# Substitutions in a minibinder against a Methylocella DUF465 protein

The target was a DUF465 domain-containing protein from Methylocella, possibly just one domain of it. The site was largely helical, mixing charged and polar side chains with leucine and isoleucine.

Target sequence: MLHKIGNLRARREEIALLVRHSEDDLTEARNSPALGGRSRSILLQLERRLHANRKDLAALDAQLATAPKSSEAVER

Starting binder, 85 residues: SIFAGEIRRLAEAAERYGREYADDGAVQWAVGKALQYVRRAQAATKETRKAHLLDAIRFDMRMTRESARDAERRRRRRAGLPPPQ

Here is the predicted structure of the unmutated complex.
Amino acid sequence: MLHKIGNLRARREEIALLVRHSEDDLTEARNSPALGGRSRSILLQLERRLHANRKDLAALDAQLATAPKSSEAVER
Amino acid sequence: SIFAGEIRRLAEAAERYGREYADDGAVQWAVGKALQYVRRAQAATKETRKAHLLDAIRFDMRMTRESARDAERRRRRRAGLPPPQ
């Protein structure tokens, strides 16, 4: 049980990094003069990736919310 | 690292697309992102970090291939040729 929680938290940190990268990429693409109006396919694909990454993060947060906390954290 | 070969192969593919479609801004942007993630993945020491960065490279290569198909369709329309498959 404690190994599962630690694994979920580690995975959450890696997915959160992907969300940040996807957010930065989308912001960069929206602000790029080189992409202008010719890049709607790029923007759509980046929006889809950000949505998928956020969905994955939300699922991990839901799993963590229902998982038992570590025994050290019980003192709260 | 078990990921090093695939990362190298994807970098080479991205570079080929960049040369073939040097005049297309969307292809160049996607190639640039793929190569940026390649550099991050090669610099990462943790295998789990490399694995997640490789997923980002794979995404950017799909985006690159789709952008290249759009660029090829534009070229063929200008030349009066049928679109590629």
């Amino acid at each position: 049980m404690l190994h599962k929680i630690g694994n979920l938290r580690a995975r959450r940190e890696e997915i959160a990094l992907l969300v940040r990268h996807s957010e930065d990429d989308l912001t960069e693409a929206r602000n790029s003069p080189a992409l202008g109006g010719r890049s709607r396919s790029i923007l759509l694909q980046l929006e889809r990736r950000l949505h998928a990454n956020r969905k994955d993060l939300a699922a991990l947060d839901a799993q963590l919310a229902t998982a038992p906390k570590s025994s050290e954290a019980v003192e709260r | 690292s078990i990921f090093a070969g695939e990362i190298r192969r994807l970098a080479e593919a991205a570079e080929r697309y960049g040369r073939e479609y040097a005049d297309d801004g969307a292809v160049q942007w996607a190639v640039g992102k793929a190569l940026q993630y390649v550099r991050r993945a090669q610099a990462a020491t943790k295998e789990t970090r490399k694995a997640h960065l490789l997923d980002a490279i794979r995404f950017d290569m799909r985006m690159t291939r789709e952008s290249a198909r759009d660029a090829e369709r534009r070229r063929r329309r200008r030349a009066g040729l049928p679109p590629p498959q």

All structures and binding effects described here were predicted by computation, and none was measured. Each design was made from the best one so far, called the parent, and compared with it.

## 1. Arginine in place of Phe59

Arginine in place of the binder's Phe59 was likely detrimental to binding and was not kept. From helix 3, the phenylalanine had rested against target Gln45 and Arg49, whereas arginine only grazed target Arg49 and Asn53. Lost packing and a positive charge near another arginine probably both counted against it.

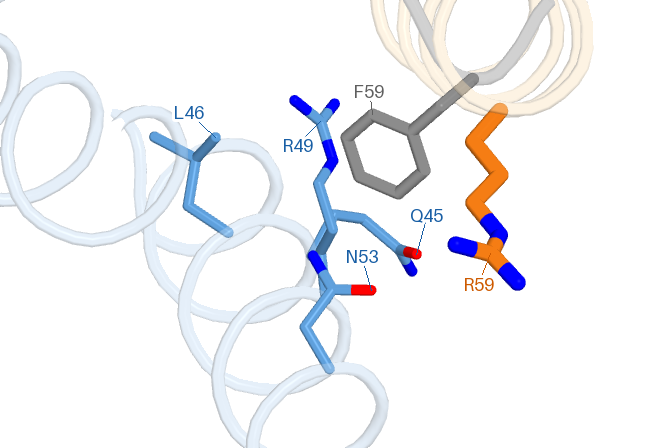
Arginine (orange) in place of binder Phe59 (gray), with target Gln45, Leu46, Arg49 and Asn53 in blue. The close-ups each come from a single predicted structure, whose polar contacts are dashed; some don't hold up in repeat predictions, and the text doesn't count them.

## 2. Tyrosine in place of Trp29, phenylalanine in place of Met63

With tyrosine at binder position 29 and phenylalanine at 63, predicted binding worsened sharply, and the parent stayed. Trp29, on helix 2, had nestled among target Glu28, Ala29, Leu35, Ile42 and Leu46, while Met63, on helix 3, met target Ile42, Gln45 and Leu46. The variant could not be placed reliably, and neither substitution could be blamed alone.

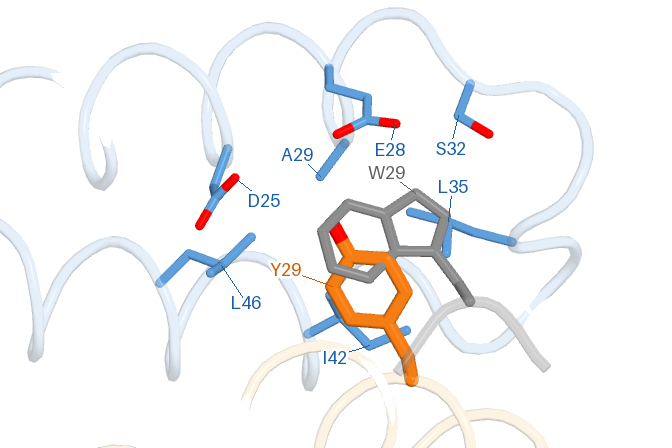
Tyrosine in place of binder Trp29, with target Glu28, Ala29, Leu35, Ile42 and Leu46.

## 3. Histidine in place of Trp29

The variant with histidine in place of Trp29 was predicted to be a far weaker binder and was dropped. No dependable binding orientation emerged. Presumably this parent needed more coverage of the target's hydrophobic patch than a small polar ring could give.

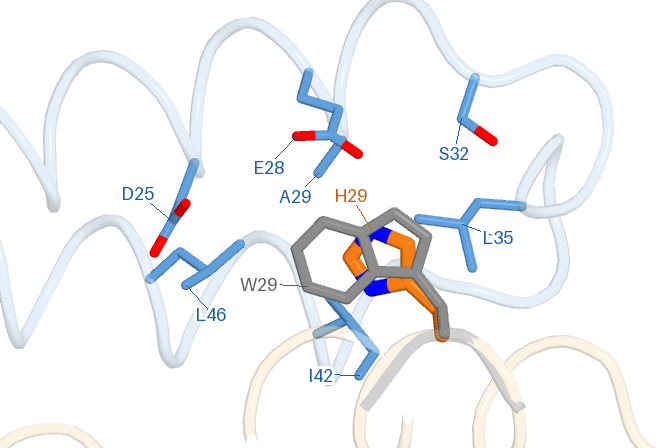
Histidine in place of binder Trp29, overlaid on the parent's pose, with target Glu28, Leu35, Ile42 and Leu46.

## 4. Valine in place of Trp29

Next to the parent, the valine variant was expected to bind far worse, so Trp29 remained. Again the complex was uncertain. Valine is nonpolar but short, which suggested that hydrophobicity without reach was insufficient here.

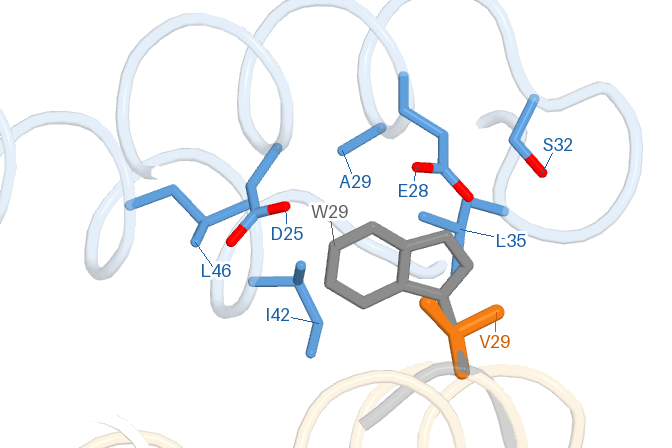
Valine in place of binder Trp29, overlaid on the parent's pose, with target Ala29, Leu35, Ile42 and Leu46.

## 5. Asparagine in place of Tyr37

Asparagine in place of the binder's Tyr37 was likely beneficial, and this design became the parent. The tyrosine, on helix 2, had lain against target His21 and Asp25 and hydrogen-bonded to the latter. Asparagine made no lasting contact, although binder His52 now touched target Ile15. These contacts did not readily explain the gain.

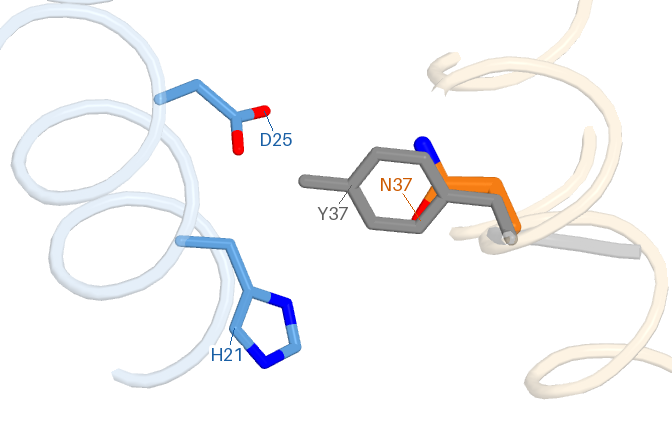
Asparagine in place of binder Tyr37, with target His21 and Asp25.

## 6. Glutamate in place of Gln36

Computed binding worsened with glutamate in place of Gln36, on binder helix 2, and the substitution was discarded. Glutamine had brushed target Asp25, but glutamate found no steady partner, and binder Arg49 lost its salt bridge to target Glu14. Repulsion from target Asp25 was a plausible cause.

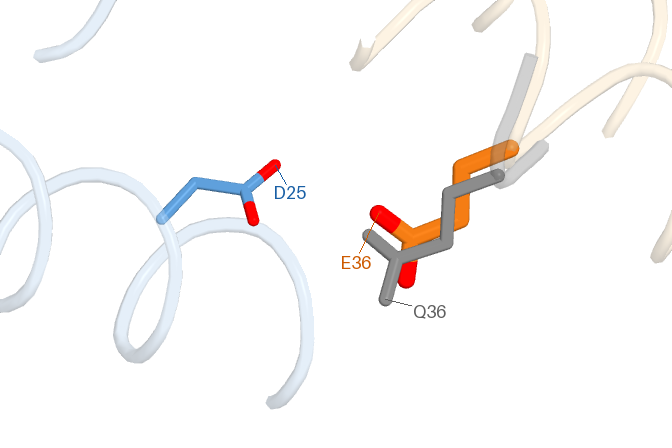
Glutamate in place of binder Gln36, with target Asp25.

## 7. Tyrosine in place of Phe59, leucine in place of Asp70

The variant carrying Tyr59 and Leu70 was modelled as a weaker binder and was set aside. Tyrosine hydrogen-bonded to the backbone of target Gln45 and Arg49 but gave up phenylalanine's contact with target Leu46. Position 70 only skimmed target Ser41, before and after. Binder His52 also left target Ile15, and binder Glu66 lost its hydrogen bond to target Gln45. The cost could not be assigned to either substitution.

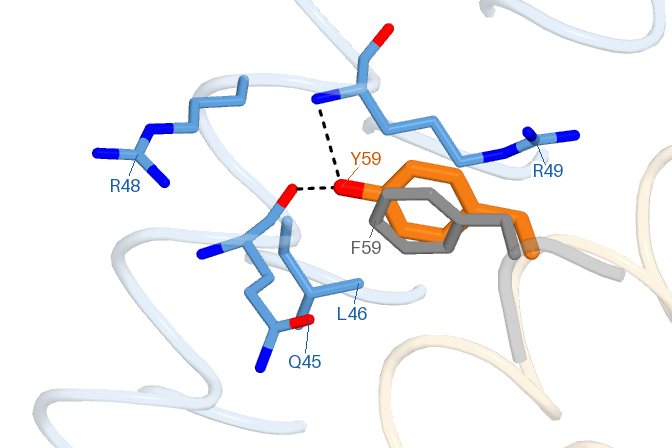
Tyrosine in place of binder Phe59, with target Gln45, Leu46, Arg48 and Arg49.

## 8. Tyrosine in place of Asp60

With tyrosine in place of Asp60, the binder was predicted to bind far better and became the parent. The aspartate, on helix 3, had formed a salt bridge with target Arg49. Tyrosine instead leaned on target Leu46 and hydrogen-bonded to target Asp25, while binder Asp55 took over the bridge. The gain probably came from serving both a nonpolar and an acidic partner while the arginine stayed paired.

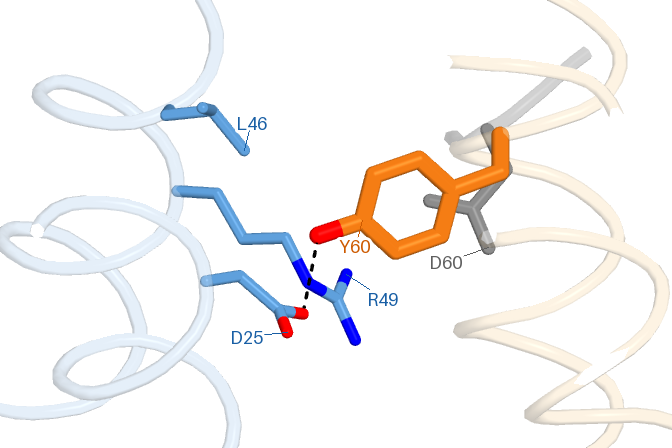
Tyrosine in place of binder Asp60, with target Asp25, Leu46 and Arg49.

## 9. Tyrosine in place of Asn37

Restoring tyrosine in place of the binder's Asn37 was likely neutral, so asparagine stayed. The ring recovered its packing against target His21 and Asp25 and its hydrogen bond to Asp25, with no evident benefit. Asparagine's earlier advantage apparently depended on the surrounding sequence.

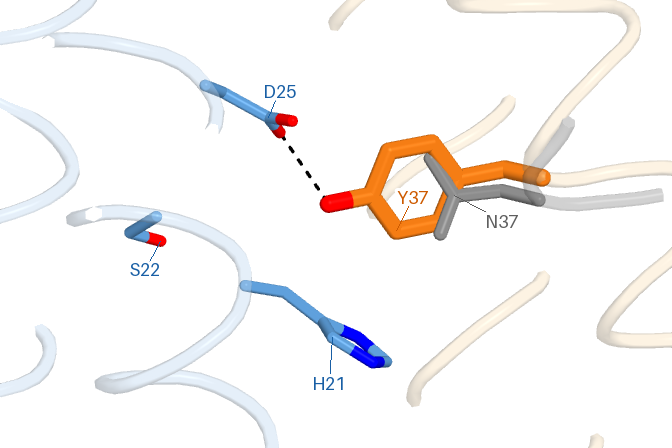
Tyrosine in place of binder Asn37, with target His21, Ser22 and Asp25.

## 10. Aspartate in place of His52, tyrosine in place of Leu53

Predicted binding improved with Asp52 and Tyr53 on binder helix 3, and both were carried forward. His52 had contacted target Glu14, Ile15 and Leu18. Aspartate kept the Leu18 contact and formed a salt bridge with target Arg11, despite sitting near the like-charged Glu14. Where leucine had scarcely reached target His21, tyrosine lay against it and made a hydrogen bond.

Binder Trp29, Arg40 and Thr48 gained hydrogen bonds to target Glu28, His21 and Glu14, respectively, while binder Arg49 lost its bridge to target Glu14 and its contact with Leu17. The richer polar network may have explained the gain, which belonged to the pair.

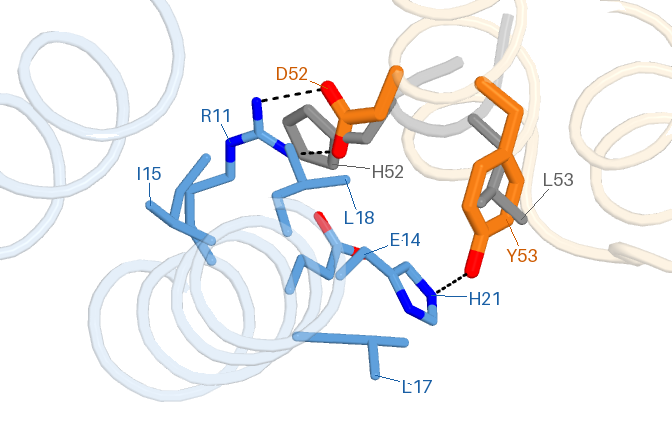
Aspartate and tyrosine in place of binder His52 and Leu53, with target Arg11, Glu14, Leu18 and His21.

## 11. Tyrosine in place of Trp29

The variant with tyrosine in place of Trp29 was about level with the parent in predicted binding and was not adopted. Tyrosine covered the same target residues, exchanging the hydrogen bond to target Glu28 for one to the backbone of Asp25, while binder Tyr53 stopped packing against target His21. The large loss in design 2 may therefore have reflected Phe63, that earlier parent's sparser interface, or both.

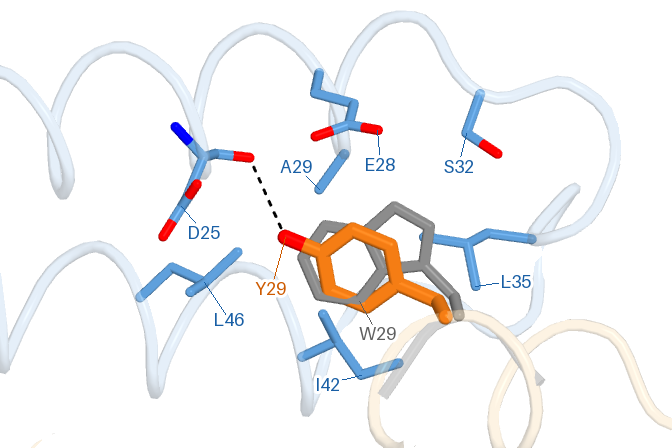
Tyrosine in place of binder Trp29, with target Asp25, Glu28, Leu35, Ile42 and Leu46.

## 12. Histidine in place of Trp29, asparagine in place of Asp52

Next to the parent, the variant with His29 and Asn52 was computed to bind worse and was dropped. Of tryptophan's target partners, histidine retained only Leu35. Asparagine still met target Leu18 but lacked the salt bridge to Arg11. Target Glu14 regained its bridge with binder Arg49 and lost its hydrogen bond with binder Thr48. Reduced coverage by histidine fitted design 3, though either substitution could have contributed.

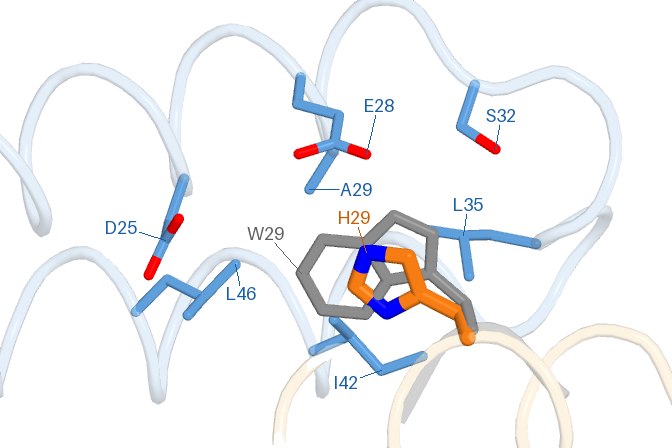
Histidine in place of binder Trp29, with target Glu28, Ala29, Leu35, Ile42 and Leu46.

## 13. Tyrosine in place of Lys33

Tyrosine in place of Lys33, on binder helix 2, was likely detrimental, and lysine was retained. It had formed salt bridges with target Asp25 and Glu28. Tyrosine still touched the first and hydrogen-bonded to the second, but a neutral ring probably could not replace the charge. Binder Trp29 also lost its bond to target Glu28, and binder Met63 its contact with target Leu46.

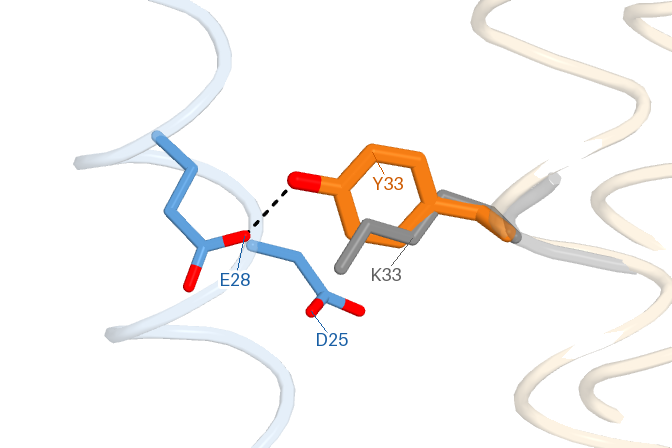
Tyrosine in place of binder Lys33, with target Asp25 and Glu28.

## 14. Phenylalanine in place of Ala56

Modelled binding held with phenylalanine in place of Ala56, on binder helix 3, leaving the parent unchanged. Alanine had only grazed target Arg49. The ring reached target Leu18, Arg49 and Asn53, and binder Tyr53 also picked up target Leu18. Why the extra packing brought no gain was unclear.

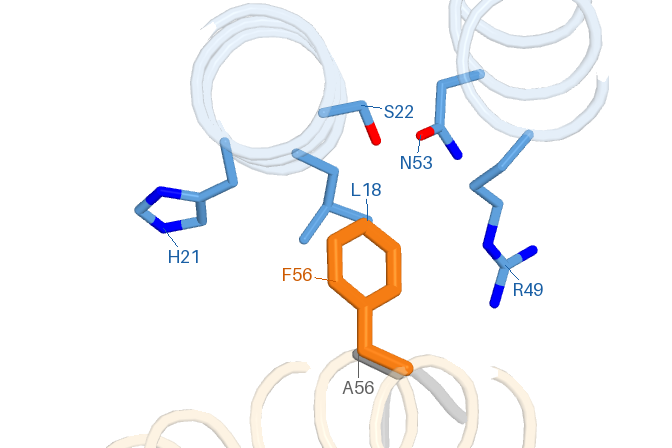
Phenylalanine in place of binder Ala56, with target Leu18, Arg49 and Asn53.

## 15. Glutamate in place of Lys46, lysine in place of Arg49

The variant with Glu46 and Lys49 was predicted to bind much like the parent, and neither substitution was kept. In a binder loop, Lys46's salt bridge to target Glu14 gave way to a glancing contact. On helix 3, lysine lay against that same glutamate as arginine had. The bridge seemed dispensable, at least in this pairing.

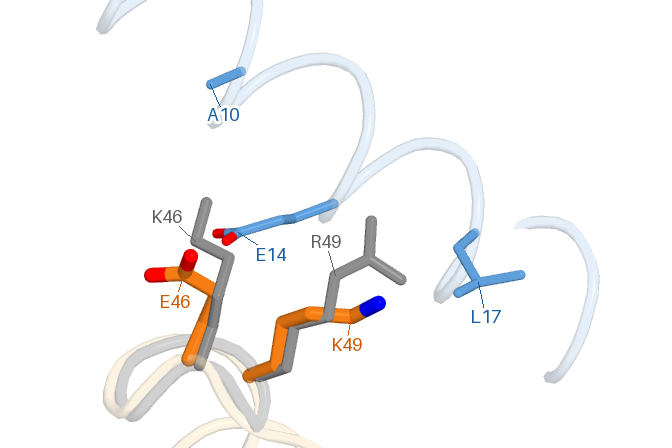
Glutamate and lysine in place of binder Lys46 and Arg49, with target Ala10, Glu14 and Leu17.

## 16. Glutamate in place of Gly25

With glutamate in place of Gly25, on helix 2, the binder was expected to bind about equally well, and the parent stood. Glycine had lightly touched target Ala34 and Leu35, and glutamate settled against Ala34, a contact perhaps too peripheral to matter.

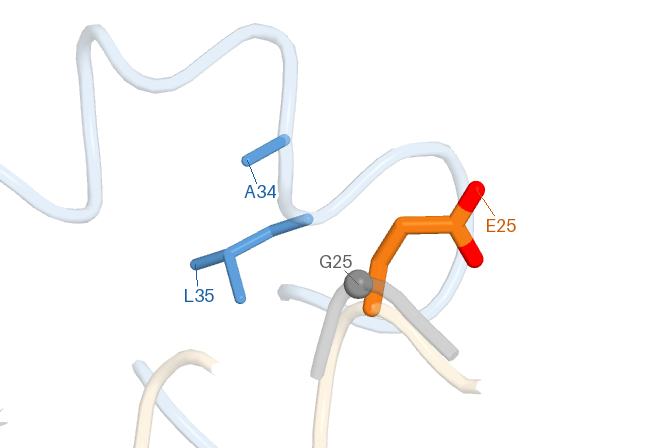
Glutamate in place of binder Gly25, with target Ala34 and Leu35.

## The final design and the target's preferences

Design 10 was the best overall, combining Asn37, Asp52, Tyr53 and Tyr60. It was predicted to bind far better than the starting binder, with a confidently modelled interface.

Final sequence: SIFAGEIRRLAEAAERYGREYADDGAVQWAVGKALQNVRRAQAATKETRKADYLDAIRFYMRMTRESARDAERRRRRRAGLPPPQ

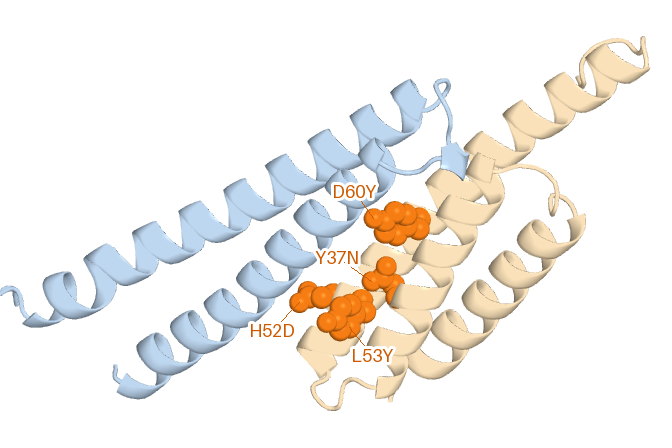
The final complex, with the target pale blue, the binder pale orange and side chains that differ from the start as orange spheres.

The predictions favored a large aromatic residue at binder position 29 over target Leu35, Ile42 and Leu46: tryptophan, or equally tyrosine in the improved binder. Binder Phe59 and Met63 extended this nonpolar surface. Tyrosine at 60, spanning target Leu46 and Asp25, gave the largest gain.

Around that core, they favored complementary polar groups: Lys33 facing target Asp25 and Glu28, and the pair Asp52 and Tyr53 facing target Arg11 and His21. They disfavored small side chains at binder position 29, arginine at 59, an acid at 36 and an uncharged ring at 33. Extra contacts from positions 25, 37 and 56 brought no predicted benefit.